Engineer: The target is the YfbR-like 5'-deoxynucleotidase from Pasteurella multocida: MAIYLTHSNRVINFQEPEKSDIHIDDIVHHLSMIPRFGGKLDRHYSVLDHSVYVGMIAKTFLKADDETAFAALMHDAQEAFLGDIPSRLKSLLPDYKAIEKSFEKVIQEKFNISMSETIKTFVKCADLLALKAEKEAFINTPID

The starting nanobody, numbered sequentially along its chain: EVQLVESGGGLVQAGGSLRLSCVASGIGSGLNFMAWYRQPPGNERDWVATIKDDITLYADSVKGRFTVSRDNAKNTLYLQMNSLEPEDTATYYCWDVYRKIWGQGTLVTVSS

The two are predicted to dock like this:
């Protein structure tokens, strides 16, 4: 059995996600309640906070257009349903990655997000810049 | 009109090194936002590395082994590839992100 009930009581099937079951209000609520870095920070910093920051970096620092900035804002939206798992742990979990890709696809289709090579480059760059800044600001670890 | 031309590809044994170059011609300003991509045989193009101003970023699969750099005086972007693995076999492309121009690609083949 692979179903999940969202904050708004909608049913998500992890094996077959559907556009009609995915709603922005659930995404925003769920992401606001998921801590970045697995909860190791001394303060709350959510996946929603990170997502907004990535969108802002794409728009203001990288000078992306609105379509690209929206893609950056939404790049972790699937985590609203799948959680925030460290990338190195994900690399050991191919079934999780397959499910994650299916959610990414459905979300991209629902919200008309294009992932052209240009958009992918901006999103990846913005995400990594956000990570670097977050580590410097919240984690007392040297950044090379 | 701006053109990007990659060079430095070739056949190399696993564990070896190559340095790729991407020379830009016809530009009036520097190479401010550039990326390297690679296309393994029979697969889609994958991001490898990006340089924006003085900030460099790498895909997890190449972090610690590859280094992107640039020389704006020569309008040249570089990719130093060390500790090459057979999985690094691909056609490598440089991409000027702002100008939206791809190079023609240079083939890297890593044998065991």

Analyst: All structures and effects described here come from computational prediction, not measurement.

Engineer: Does the W95T/V97Y variant show enhanced affinity over the starting design?

Analyst: No, predicted affinity is diminished. In the binder's CDR3, Trp95 originally rests on target Thr118, and Val97 on Thr121 and Phe122. The variant has no reliable pose. Tyrosine may crowd that helix, but the two changes cannot be separated.

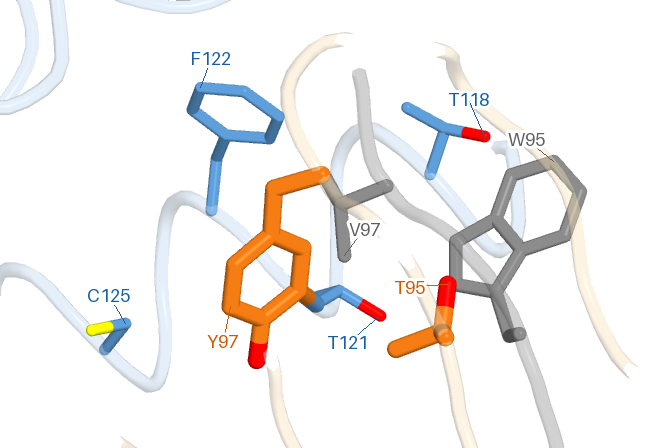
W95T/V97Y near target Thr118, Thr121 and Phe122, with old side chains gray, new ones orange and target residues blue. Only one of the repeated predictions is pictured each time, with dashes for its possible hydrogen bonds; some don't hold up in repeat predictions, and the text doesn't count them.

Engineer: Evaluate the effect of F33L/K52Y on affinity.

Analyst: Predicted affinity decreases. Binder Phe33 in CDR1 lies against target Thr121, Phe122 and Cys125, while Lys52 in CDR2 touches Leu62. With both replaced, the binder cannot be placed confidently, and either change could be responsible.

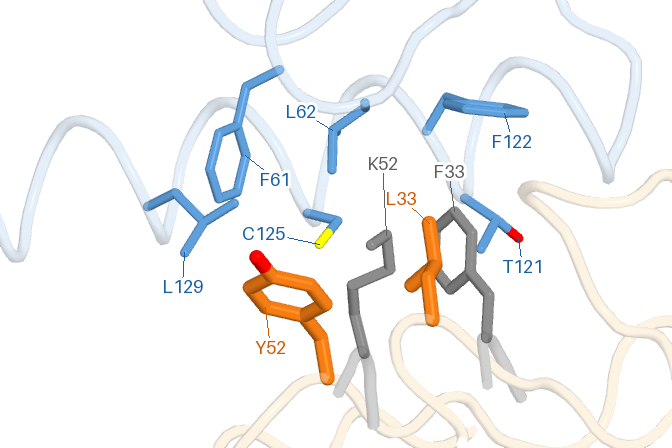
F33L/K52Y beside target Phe61, Leu62, Phe122 and Cys125.

Engineer: Is binding gained or reduced with N32D/V97L?

Analyst: Gained, in the prediction, and this variant becomes the reference. Binder position 32 in CDR1 has no steady contact either way. Leu97 keeps valine's partners, target Thr121 and Phe122, and its longer nonpolar chain may fit them more snugly. Elsewhere, binder Thr50, Lys52 and Leu57 pick up target Cys125, Phe61 and Leu129, respectively. Neither change can take sole credit.

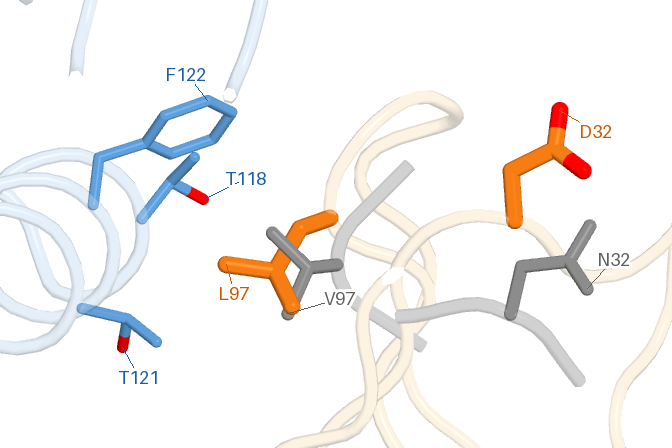
N32D/V97L with target Thr118, Thr121 and Phe122.

Engineer: Does F33L/Y98H enhance affinity over the reference?

Analyst: Yes, predicted affinity is enhanced, so both changes carry forward. Binder Leu33 keeps target Leu62 and Phe122 but gives up Cys125. In CDR3, His98 preserves tyrosine's hydrogen bond to the Leu62 backbone and its packing with Lys63 and Phe122, though it no longer packs against Leu62. Binder Ile55 also loses target Leu129. These losses do not explain the gain, but leucine's acceptance here casts suspicion on K52Y in the earlier pair.

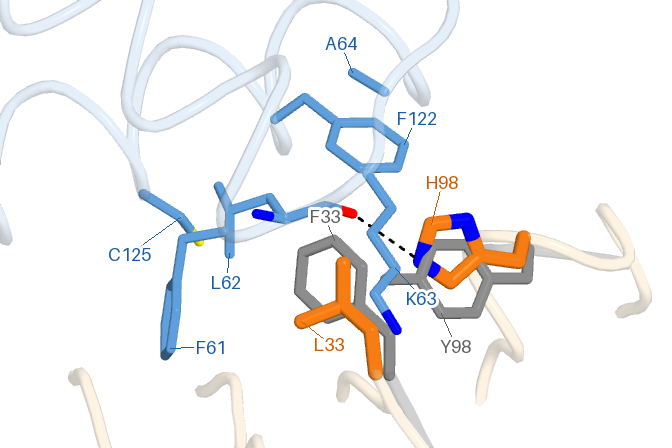
F33L/Y98H among target Leu62, Lys63, Phe122 and Cys125.

Engineer: What effect does L33P/L57Y have?

Analyst: Predicted affinity decreases sharply. In the reference, binder Leu33 covers target Leu62 and Phe122, and Leu57 in CDR2 covers Cys125 and Leu129. No dependable pose remains. Proline could distort the backbone, or tyrosine could be too large for its nonpolar patch.

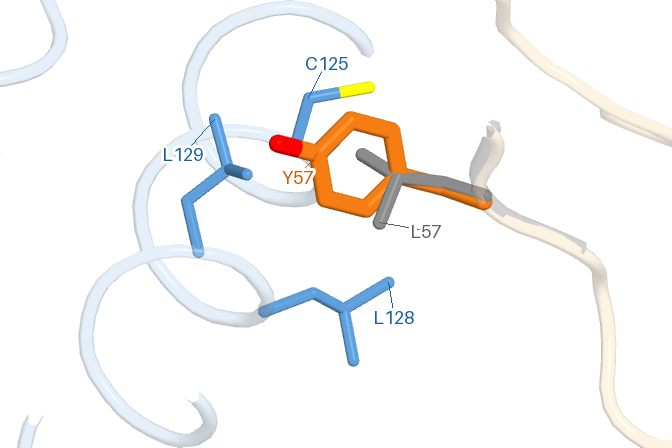
L57Y laid onto the reference pose, near target Cys125, Leu128 and Leu129.

Engineer: Is binding gained or reduced with K52D?

Analyst: Greatly reduced, by prediction. Binder Lys52 packs against target Phe61, whereas the aspartate variant has no credible placement. Lysine's long hydrocarbon stem can lie along an aromatic ring. Aspartate probably lacks that reach and brings a negative charge close to a nonpolar surface.

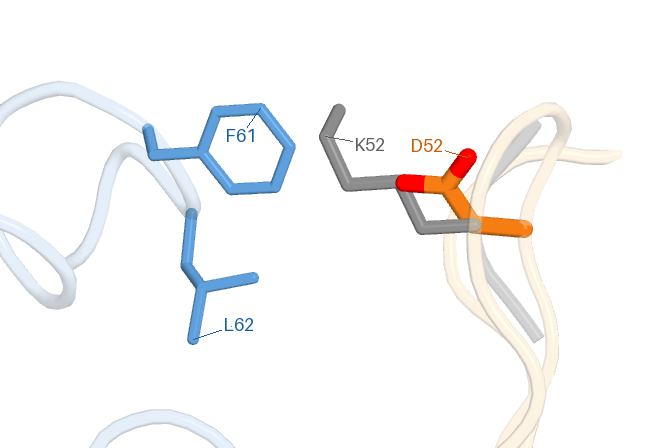
K52D beside target Phe61 and Leu62.

Engineer: Does K52E/L57F show enhanced affinity?

Analyst: No, computed affinity is much diminished. The changes replace the binder's lysine on target Phe61 and its leucine on Cys125 and Leu129, leaving the pose uncertain. Glutamate may share aspartate's charge problem, though the added ring at 57 could also be at fault.

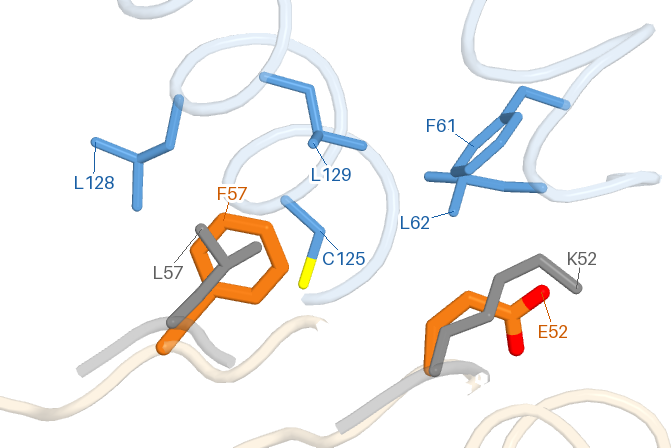
K52E/L57F near target Phe61, Leu62, Cys125 and Leu129.

Engineer: Evaluate the effect of L57V.

Analyst: Predicted affinity decreases. Binder Val57 retains leucine's contacts with target Cys125 and Leu129 and adds Leu128, so the contacts alone do not account for the drop. The shorter side chain, branched nearer the backbone, may fit less closely despite having more neighbors.

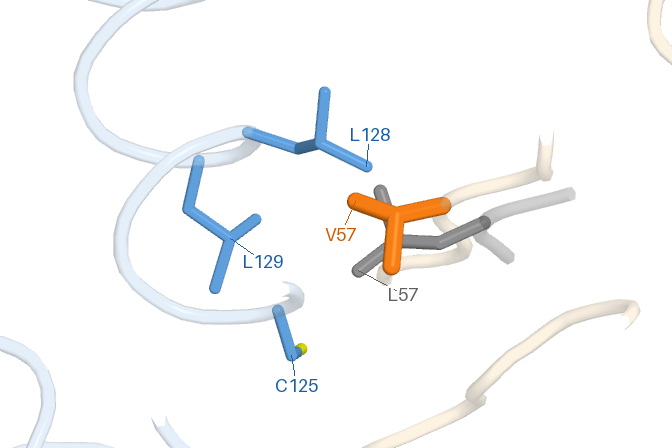
L57V against target Cys125, Leu128 and Leu129.

Engineer: Is binding gained or reduced with I55T?

Analyst: Predicted binding is gained, giving a new reference. Binder Ile55 in CDR2 packs against target Phe61, while Thr55 only grazes Phe61 and Leu129. Lighter contact is no obvious explanation, but a smaller, more polar residue may suit the rim of this patch, where water can reach it.

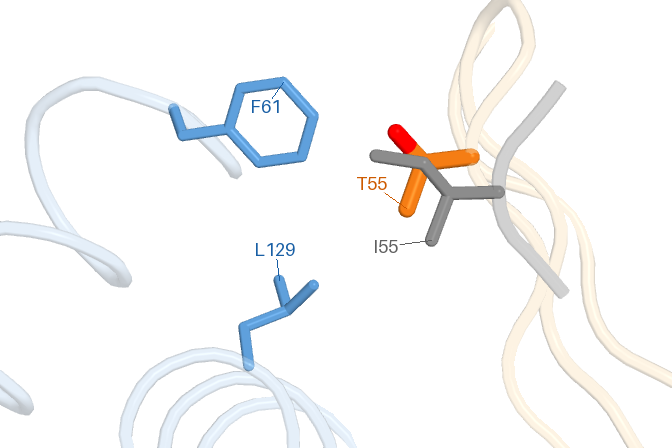
I55T near target Phe61 and Leu129.

Engineer: Does L57H/H98D enhance affinity?

Analyst: No, modelled affinity is greatly diminished, with no trustworthy pose. Beforehand, binder Leu57 sits on target Cys125 and Leu129, while His98 hydrogen-bonds to the Leu62 backbone and touches Phe122. Histidine brings polarity to a greasy patch, and aspartate ordinarily cannot donate a side-chain hydrogen bond. Either could matter.

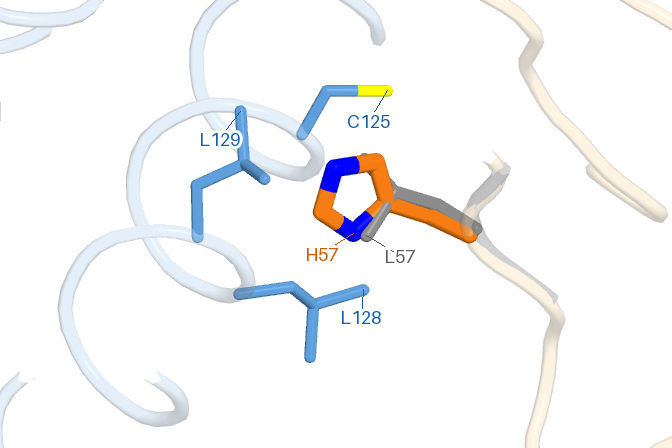
L57H laid onto the reference pose, beside target Cys125, Leu128 and Leu129.

Engineer: How does T50V/K52Y affect affinity?

Analyst: Predicted affinity falls steeply. In the reference's CDR2, Thr50 meets target Cys125, and Lys52 spans Phe61 and Leu62. The variant finds no convincing position. Valine is close to threonine in shape, and both K52Y variants fare poorly, so the rigid ring is the likelier cause, though it never appears alone.

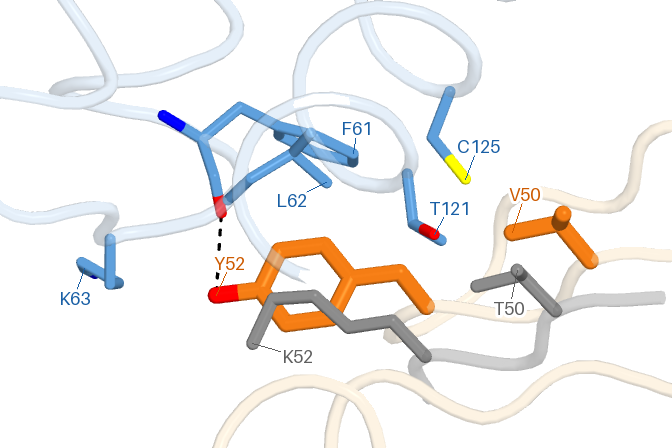
T50V/K52Y with target Phe61, Leu62 and Cys125.

Engineer: Is binding gained or reduced with L57F/H98D?

Analyst: Strongly reduced, as predicted by the model. Again the changes replace the binder's leucine against target Cys125 and Leu129 and its histidine against the Leu62 backbone and Phe122, and the pose is unresolved. Each has appeared in another unfavorable pair, so the blame stays undivided.

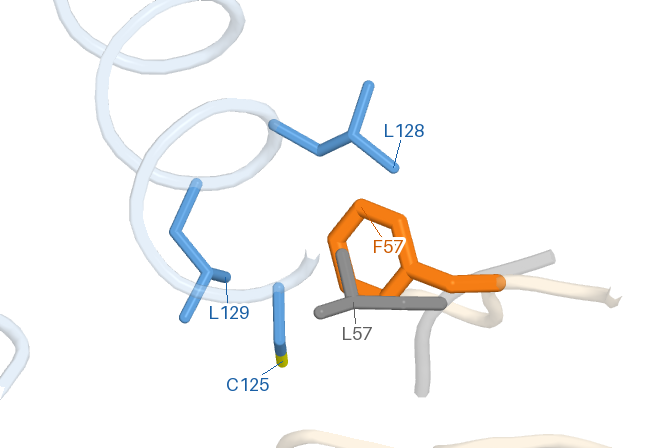
L57F near target Cys125, Leu128 and Leu129.

Engineer: Does D54G/W95S show enhanced affinity?

Analyst: Yes, predicted affinity is greatly enhanced, and this becomes the reference. Binder position 54 in CDR2 has no steady contact before or after. Trp95 by now leans on target Glu117, while Ser95 has no lasting partner. Meanwhile, binder framework residues Arg45 and Trp47 gain contacts with Glu117 and Thr121, respectively, and His98 adds a hydrogen bond to the target's Lys63 backbone.

Removing the bulky ring may let the framework settle closer, or glycine may relax CDR2; their contributions are not separable. Tryptophan is evidently dispensable here, hinting that V97Y was the trouble in W95T/V97Y.

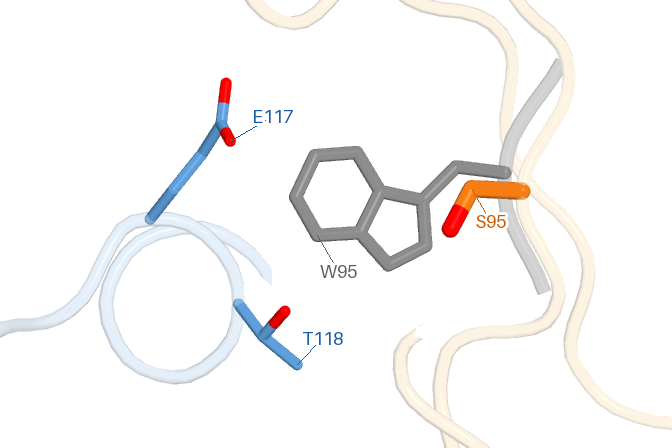
W95S beside target Glu117 and Thr118.

Engineer: Evaluate the effect of L97D.

Analyst: Predicted affinity decreases sharply. Binder Leu97 nestles against target Thr121 and Phe122, and with aspartate no pose is well supported. Burying a charge there is probably costly. Together with the valine and tyrosine variants, this suggests a need for a nonpolar side chain of moderate size.

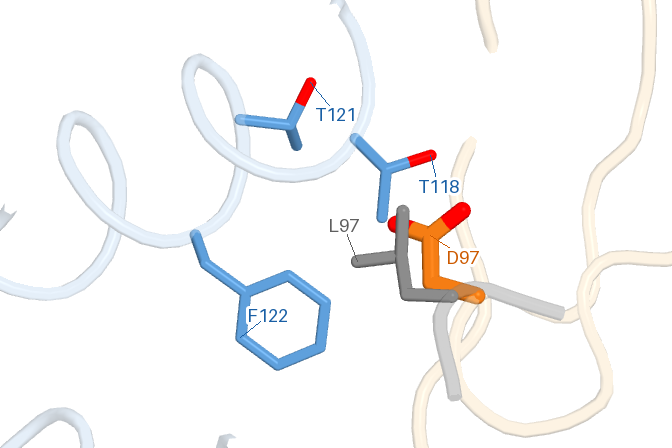
L97D near target Thr118, Thr121 and Phe122.

Engineer: Is binding gained or reduced with Y58F?

Analyst: Neither; predicted binding is essentially unchanged, and the reference stays. Binder residue 58, at the end of CDR2, only brushes target Leu128 as either tyrosine or phenylalanine, so its hydroxyl seems to contribute little.

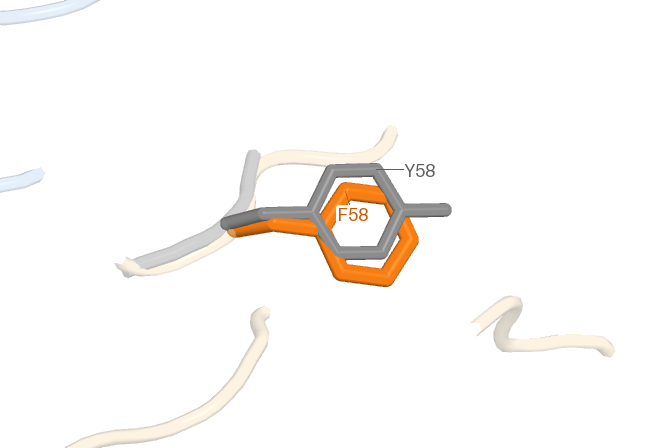
Y58F, with no target residue close enough to be drawn.

Engineer: Which design is best overall?

Analyst: The one carrying N32D/F33L/D54G/I55T/W95S/V97L/Y98H, with a confidently modelled interface and predicted binding far above the start: EVQLVESGGGLVQAGGSLRLSCVASGIGSGLDLMAWYRQPPGNERDWVATIKDGTTLYADSVKGRFTVSRDNAKNTLYLQMNSLEPEDTATYYCSDLHRKIWGQGTLVTVSS

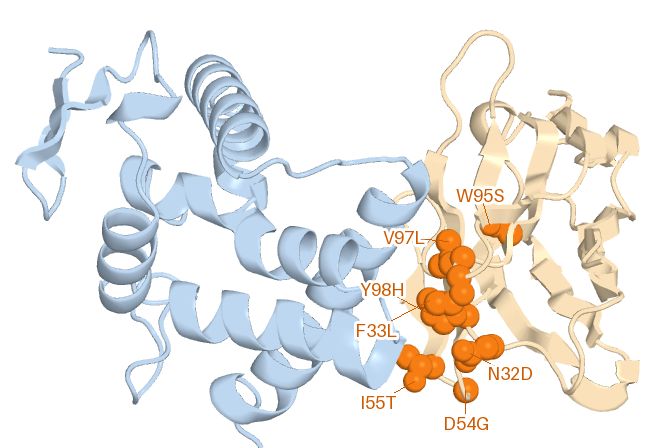
The whole final complex, with the target pale blue, the binder pale orange and side chains that differ from the start as orange spheres.

Engineer: What does this target want from a binder?

Analyst: The predictions favor close nonpolar packing along the target helix bearing Thr121, Phe122, Cys125, Leu128 and Leu129, and on nearby Phe61 and Leu62. On the binder, that means leucines at 33, 57 and 97, Thr50 against Cys125, framework Trp47 along the helix, and the long, flexible Lys52 across Phe61 and Leu62.

Polar contacts complete the interface: binder His98 hydrogen-bonds to the target backbone at Leu62 and Lys63, Tyr37 hydrogen-bonds to Thr121, and Arg45 forms a salt bridge with Glu117. The predictions also favor threonine at 55, and glycine at 54 together with serine at 95.

They argue most directly against aspartate at 52 or 97 and against shortening Leu57 to valine. Rings at 52, 57 or 97, glutamate at 52, proline at 33 and aspartate at 98 also look best avoided, though that evidence comes only from paired changes.